Engineer: What is the target, and where is the site?

Analyst: It is a Mesorhizobium protein containing an antitoxin VbhA domain, and the sequence may cover just one domain. The site spans helices and loops, including the C-terminal tail. Every structure and binding outcome here is a computational prediction, not a measurement.

Engineer: The target sequence is: MPIRRKATEAGIFDPAEMALLGRVFEQLKLENQSPDERDAIASRIIGNYMAGVVDEDELVSLSRRPLGR

Our first reference, a 92-residue minibinder, is: PPDSLQDLLAFNLEALAEAAEEHVPRGDRELVRAARRARRRARRLRGASPRERRRALREAAREIRRIRRLLKEHGYPEAARAPLRRVRRLYE

Would Arg62→Leu/Tyr91→Phe in the binder help or hurt the interaction?

Analyst: Hurt, and badly, the prediction says. Tyr91, in binder helix 4, packs against target Leu62 and the Arg65–Leu67 stretch, hydrogen-bonding to their backbone. Phenylalanine keeps only the packing on Leu62 and Leu67. The missing hydroxyl probably matters, though the change at binder position 62, which adds contact with target Ile12, may also contribute.

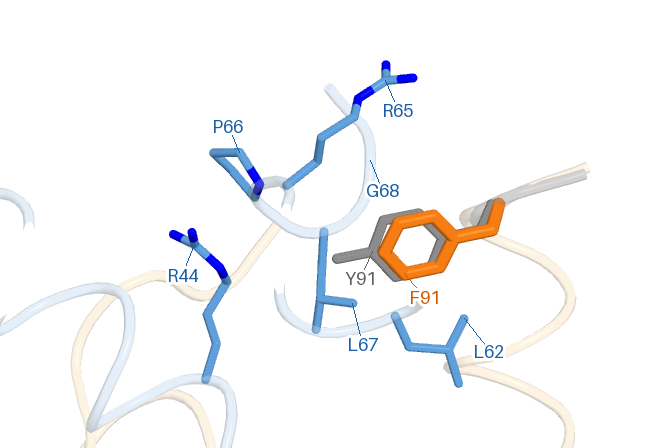
Tyr91→Phe beside target Leu62 and Arg65–Gly68, with the old side chain gray, the new one orange and target residues blue. Dashes in these pictures mark polar contacts in a single prediction; the description keeps to bonds found in a majority of the models.

Engineer: Is binding diminished with Asp3→Trp?

Analyst: No, predicted binding is about the same, so the reference stays. Asp3, in the binder's opening loop, touches target Ala40 and forms a salt bridge with Arg44. Tryptophan rests on target Leu67 instead, and that hydrophobic contact may offset the lost charge pair.

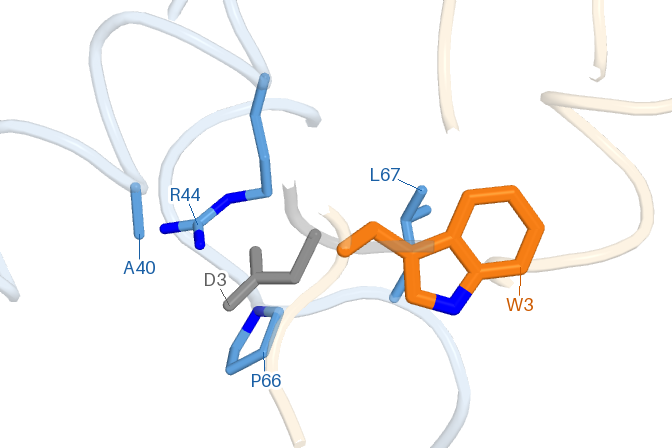
Asp3→Trp with target Ala40, Arg44, Pro66 and Leu67.

Engineer: What impact does Asn12→Ile/Tyr91→Arg have?

Analyst: Predicted binding strength decreases. Asn12, in binder helix 1, hydrogen-bonds to the backbone of target Gly47 and Ala51, where isoleucine can only pack. Arg91 gives up tyrosine's contacts and brings positive charge near target Arg65. Either change could be responsible.

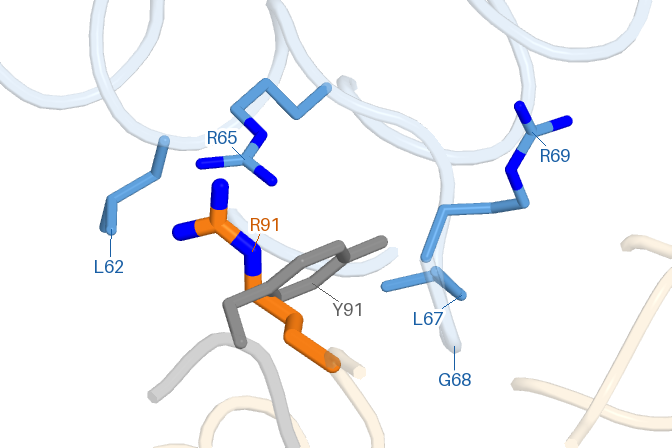
Tyr91→Arg near target Leu62, Arg65 and Leu67–Arg69, with the old binder overlaid on the new pose.

Engineer: What's the verdict on Asn12→Tyr/Arg54→Tyr?

Analyst: Very unfavourable in the prediction, with no reliable bound arrangement. The candidate replaces Asn12's hydrogen-bonding amide and helix 3's Arg54, which lies against target Glu9. The rings may fit poorly, but there are no trustworthy new contacts to judge from.

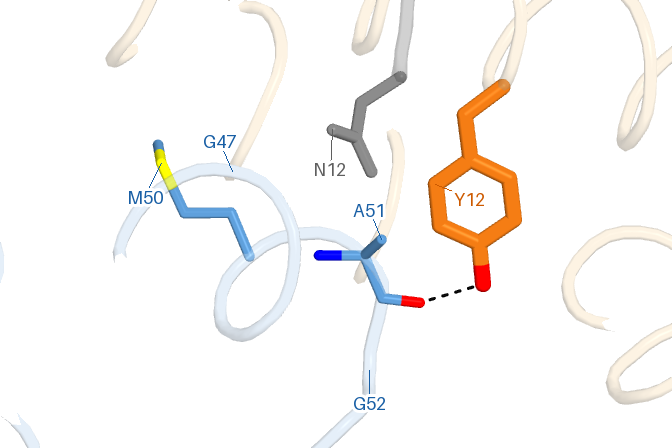
Asn12→Tyr with target Gly47, Met50, Ala51 and Gly52.

Engineer: Would Tyr91→Trp help or hurt?

Analyst: It is predicted to hurt. Tryptophan touches target Leu67 and Gly68 but makes none of tyrosine's backbone hydrogen bonds. The binder shifts, and its Asp3 separates from target Arg44. This lone substitution suggests that a large aromatic ring is not enough here.

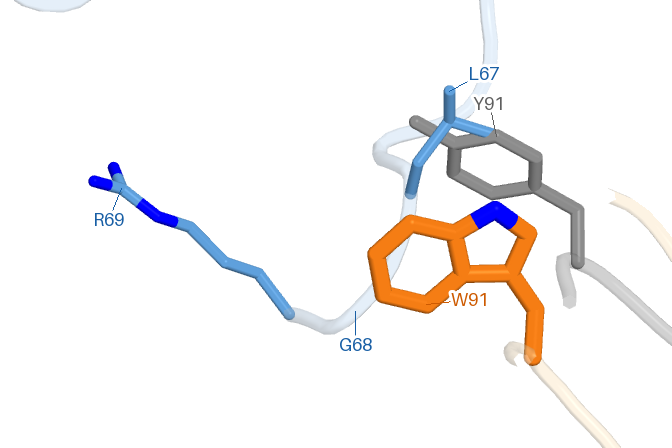
Tyr91→Trp near target Leu67, Gly68 and Arg69, with the old binder overlaid on the new pose.

Engineer: Is binding diminished with Asn12→Trp/Arg65→Met?

Analyst: Yes, sharply, as modelled. Trp12 hydrogen-bonds to target Asn48 and packs on Ala51 and Val53, but asparagine's backbone bonds are gone. In binder helix 3, Arg65 bonds to the target's Ile12 backbone and pairs with Glu17, whereas uncharged methionine only grazes target Met50. The new packing apparently cannot replace these polar links.

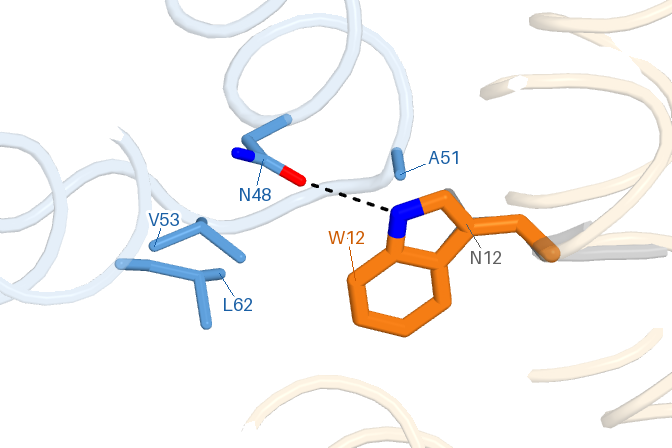
Asn12→Trp near target Asn48, Ala51, Val53 and Leu62, with the old binder overlaid on the new pose.

Engineer: How does Arg53→Tyr/Leu57→Ala affect binding strength?

Analyst: It decreases in the prediction. In binder helix 3, Arg53 forms a salt bridge with target Glu9, while Leu57 brushes Glu9 and Ala10. Neither replacement keeps a steady contact. Losing the charge pair is a plausible cause, though the shorter alanine may matter too.

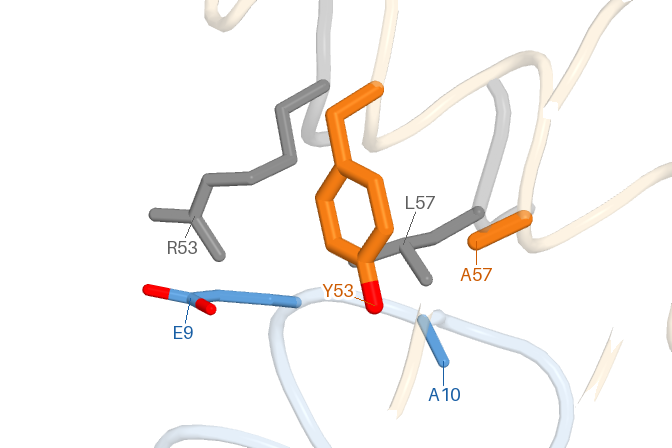
Arg53→Tyr/Leu57→Ala with target Glu9 and Ala10.

Engineer: And the verdict on Arg88→Glu?

Analyst: Strongly unfavourable, with much weaker predicted binding. Arg88, in binder helix 4, pairs with target Glu58. Glutamate finds no lasting partner, and binder Asn12 also loses its hold on target Gly47 and Ala51. Presumably, swapping attraction for like charges unsettles the wider interface.

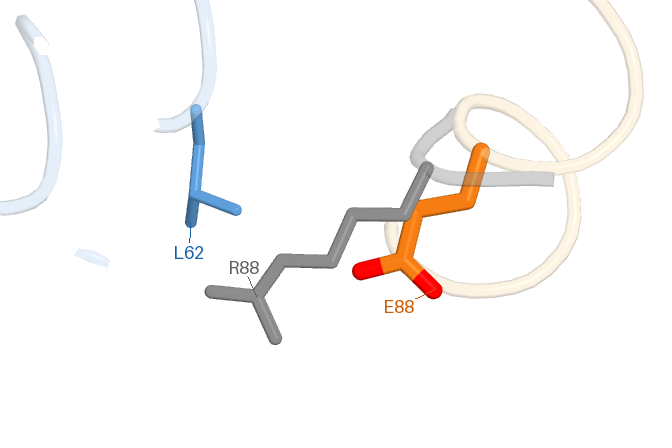
Arg88→Glu near target Leu62, with the old binder overlaid on the new pose.

Engineer: Would Asp3→Glu/Ala61→Gly help or hurt?

Analyst: Help, by the prediction, and this candidate becomes the reference. Glu3 keeps the salt bridge to target Arg44, trading contact with Ala40 for packing on Pro66 and a hydrogen bond to the Leu67 backbone. In binder helix 3, glycine only skims target Ile12, where alanine packs. Glutamate's extra reach is a likely explanation, but the two effects are not separated.

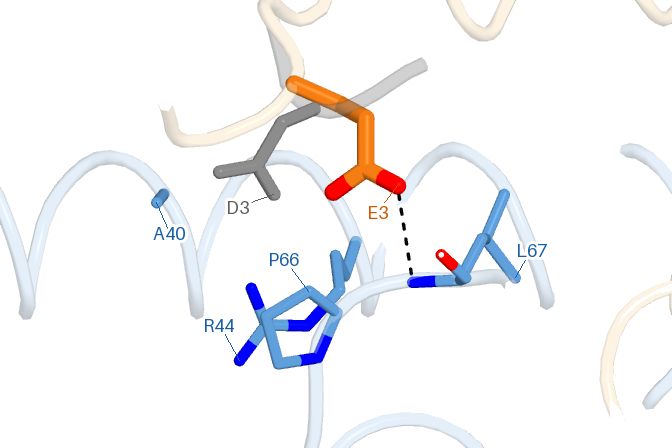
Asp3→Glu with target Ala40, Arg44, Pro66 and Leu67.

Engineer: Does Gly47→Arg/Ala80→Gln diminish binding?

Analyst: Yes, predicted binding falls. Binder position 47, in helix 2, has no steady target contact either way. In helix 4, Gln80 just reaches target Ala51, which alanine does not. Elsewhere, binder Asn12 loses its bond to Ala51, and Arg88 its salt bridge to target Glu58, suggesting an indirect cost.

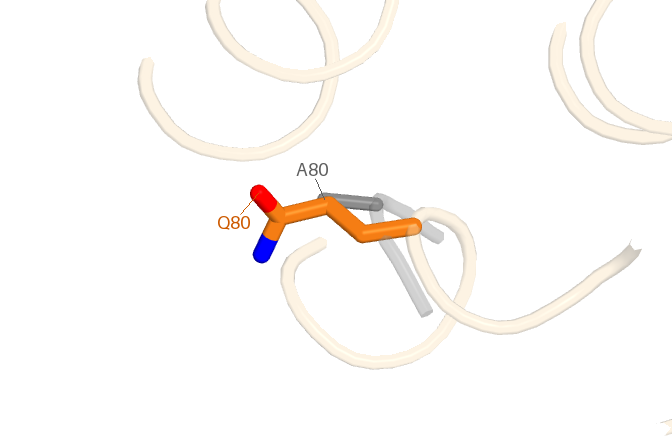
Ala80→Gln, with no target residue close enough to draw.

Engineer: What is the impact of Ala80→Gln/Arg81→Glu?

Analyst: Predicted binding strength increases, making this the new reference. Neither helix 4 position contacts the target steadily, before or after, so direct contacts don't explain the gain. Binder Arg68 picks up a hydrogen bond to the target's Met50 backbone and packing on Ala51, while binder Asn12's bond to Ala51 disappears. Gln80 also occurs in the previous, weaker candidate, so its effect remains unclear.

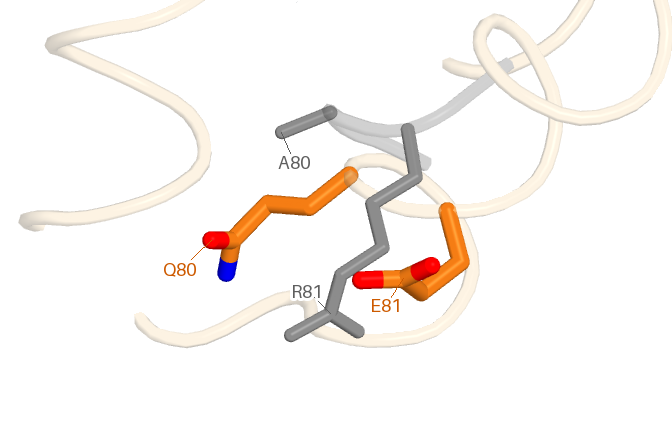
Ala80→Gln/Arg81→Glu, with no target residue close enough to draw.

Engineer: What's the verdict on Glu3→Pro/Tyr91→Leu?

Analyst: Unfavourable, with a large predicted loss and a shifted binder. Pro3 makes a backbone hydrogen bond with target Ser43 but cannot pair with Arg44. In this reference, Tyr91 hydrogen-bonds to target Asn48 and packs against Arg44, Leu62, Pro66 and Leu67. Leucine touches only Arg44 and Gly47. Both positions let go of the target's tail, which may explain the drop.

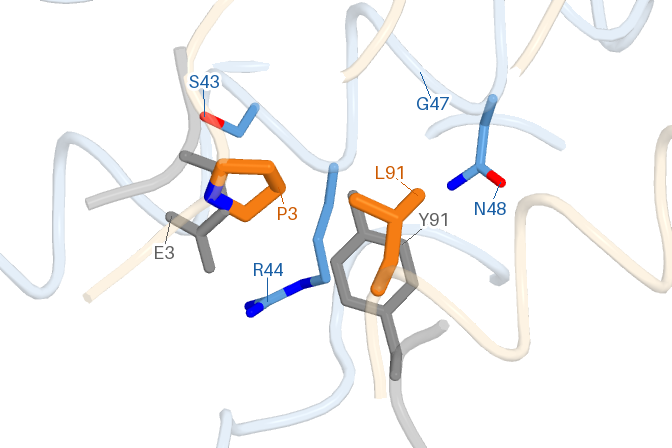
Tyr91→Leu/Glu3→Pro near target Ser43, Arg44, Gly47 and Asn48, with the old binder overlaid on the new pose.

Engineer: Would Leu5→Lys/Arg65→Met help or hurt?

Analyst: Hurt severely, in a prediction that yields no dependable binding position. Leu5, in binder helix 1, nestles against target Lys6, Ser43 and Ile46, so lysine would bring charge beside another lysine and a hydrophobic side chain. Methionine also cannot form binder Arg65's salt bridge to target Glu17. Both explanations are tentative.

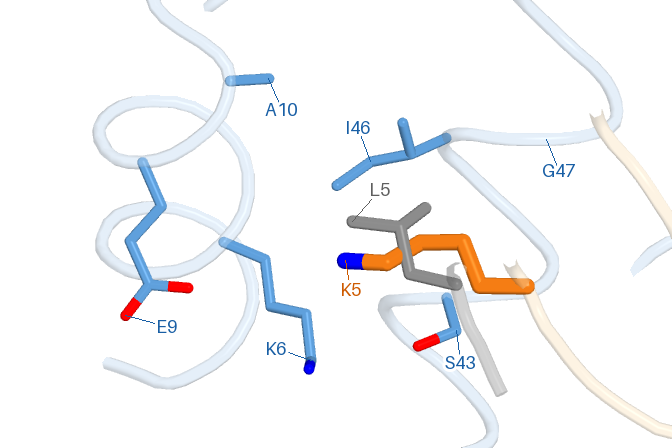
Leu5→Lys with target Lys6, Glu9, Ala10, Ser43, Ile46 and Gly47.

Engineer: Is binding diminished with Arg58→Asp/Glu92→Asp?

Analyst: Yes, greatly, according to the model. Arg58, in binder helix 3, shares a backbone hydrogen bond with target Glu9, whereas aspartate only brushes Ala10 through Ile12. At the binder's C-terminus, Asp92 loses glutamate's faint contact with target Gly68 and Arg69. Binder Arg68 also releases target Met50 and Ala51. A new acid near Glu9 may be unwelcome.

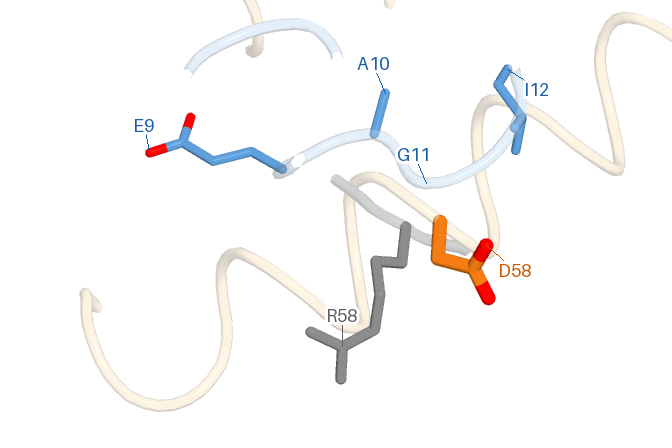
Arg58→Asp with target Glu9, Ala10, Gly11 and Ile12.

Engineer: What does Asn12→Thr/Arg68→Tyr do to binding strength?

Analyst: It decreases steeply in the prediction. The shorter Thr12 still touches target Ala51 but loses the bond to Gly47's backbone. In binder helix 3, Tyr68 packs on Ala51 as arginine does, but hydrogen-bonds to that residue's backbone instead of Met50's. These small rearrangements don't fully explain so large a drop.

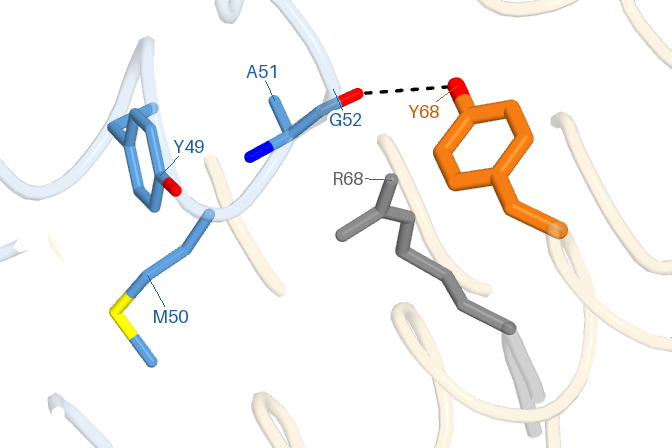
Arg68→Tyr with target Tyr49, Met50, Ala51 and Gly52.

Engineer: And the verdict on Pro83→Leu?

Analyst: Favourable: predicted binding improves, and we keep it. In the reference, helix 4's Pro83 has no steady target contact. Leucine packs on target Ala51, and binder Arg68 and Gln80 gain hydrogen bonds to that residue's backbone, although binder Asn12 and Val87 stop packing there. Leucine's hydrophobic reach probably helps, and removing proline may steady the helix.

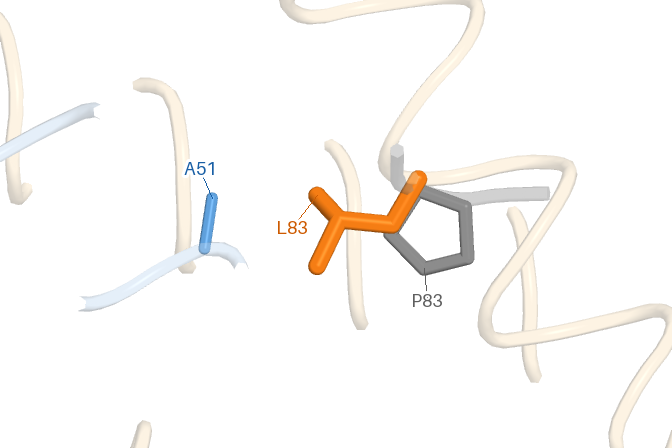
Pro83→Leu with target Ala51.

Engineer: Which design is best overall?

Analyst: The one carrying Asp3→Glu/Ala61→Gly/Ala80→Gln/Arg81→Glu/Pro83→Leu. Its interface is confidently modelled, and its predicted binding is far better than at the start. Its sequence is: PPESLQDLLAFNLEALAEAAEEHVPRGDRELVRAARRARRRARRLRGASPRERRRALREAGREIRRIRRLLKEHGYPEAQEALLRRVRRLYE

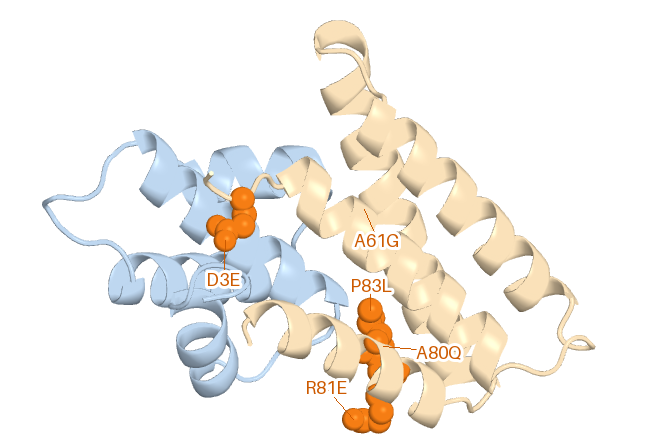
The whole final complex, with the target pale blue, the binder pale orange and side chains that differ from the start as orange spheres.

Engineer: So what does this target want from a binder?

Analyst: The predictions favor hydrophobic packing combined with well-placed polar groups. Binder Leu5, Leu8, Ile64 and Leu83 cover the target helix from Ser43 to Ala51, while Asn12, Arg68 and Gln80 hydrogen-bond to its backbone. Binder Tyr91 supplies a ring and a hydroxyl near target Asn48 and the tail, with Leu90 packing on target Leu67.

They also favor complementary charges: binder Arg65 with target Glu17, Arg88 with target Glu58, and Glu3 with target Arg44, although position 3 tolerates tryptophan in the starting design.

The clearest things to avoid are an acid at binder position 88 and tryptophan at 91. Every other candidate replacing binder Tyr91, Asn12 or Arg65 is also predicted to bind more weakly, as are those with Lys5 or Asp58, though these all involve paired substitutions that leave the individual costs uncertain.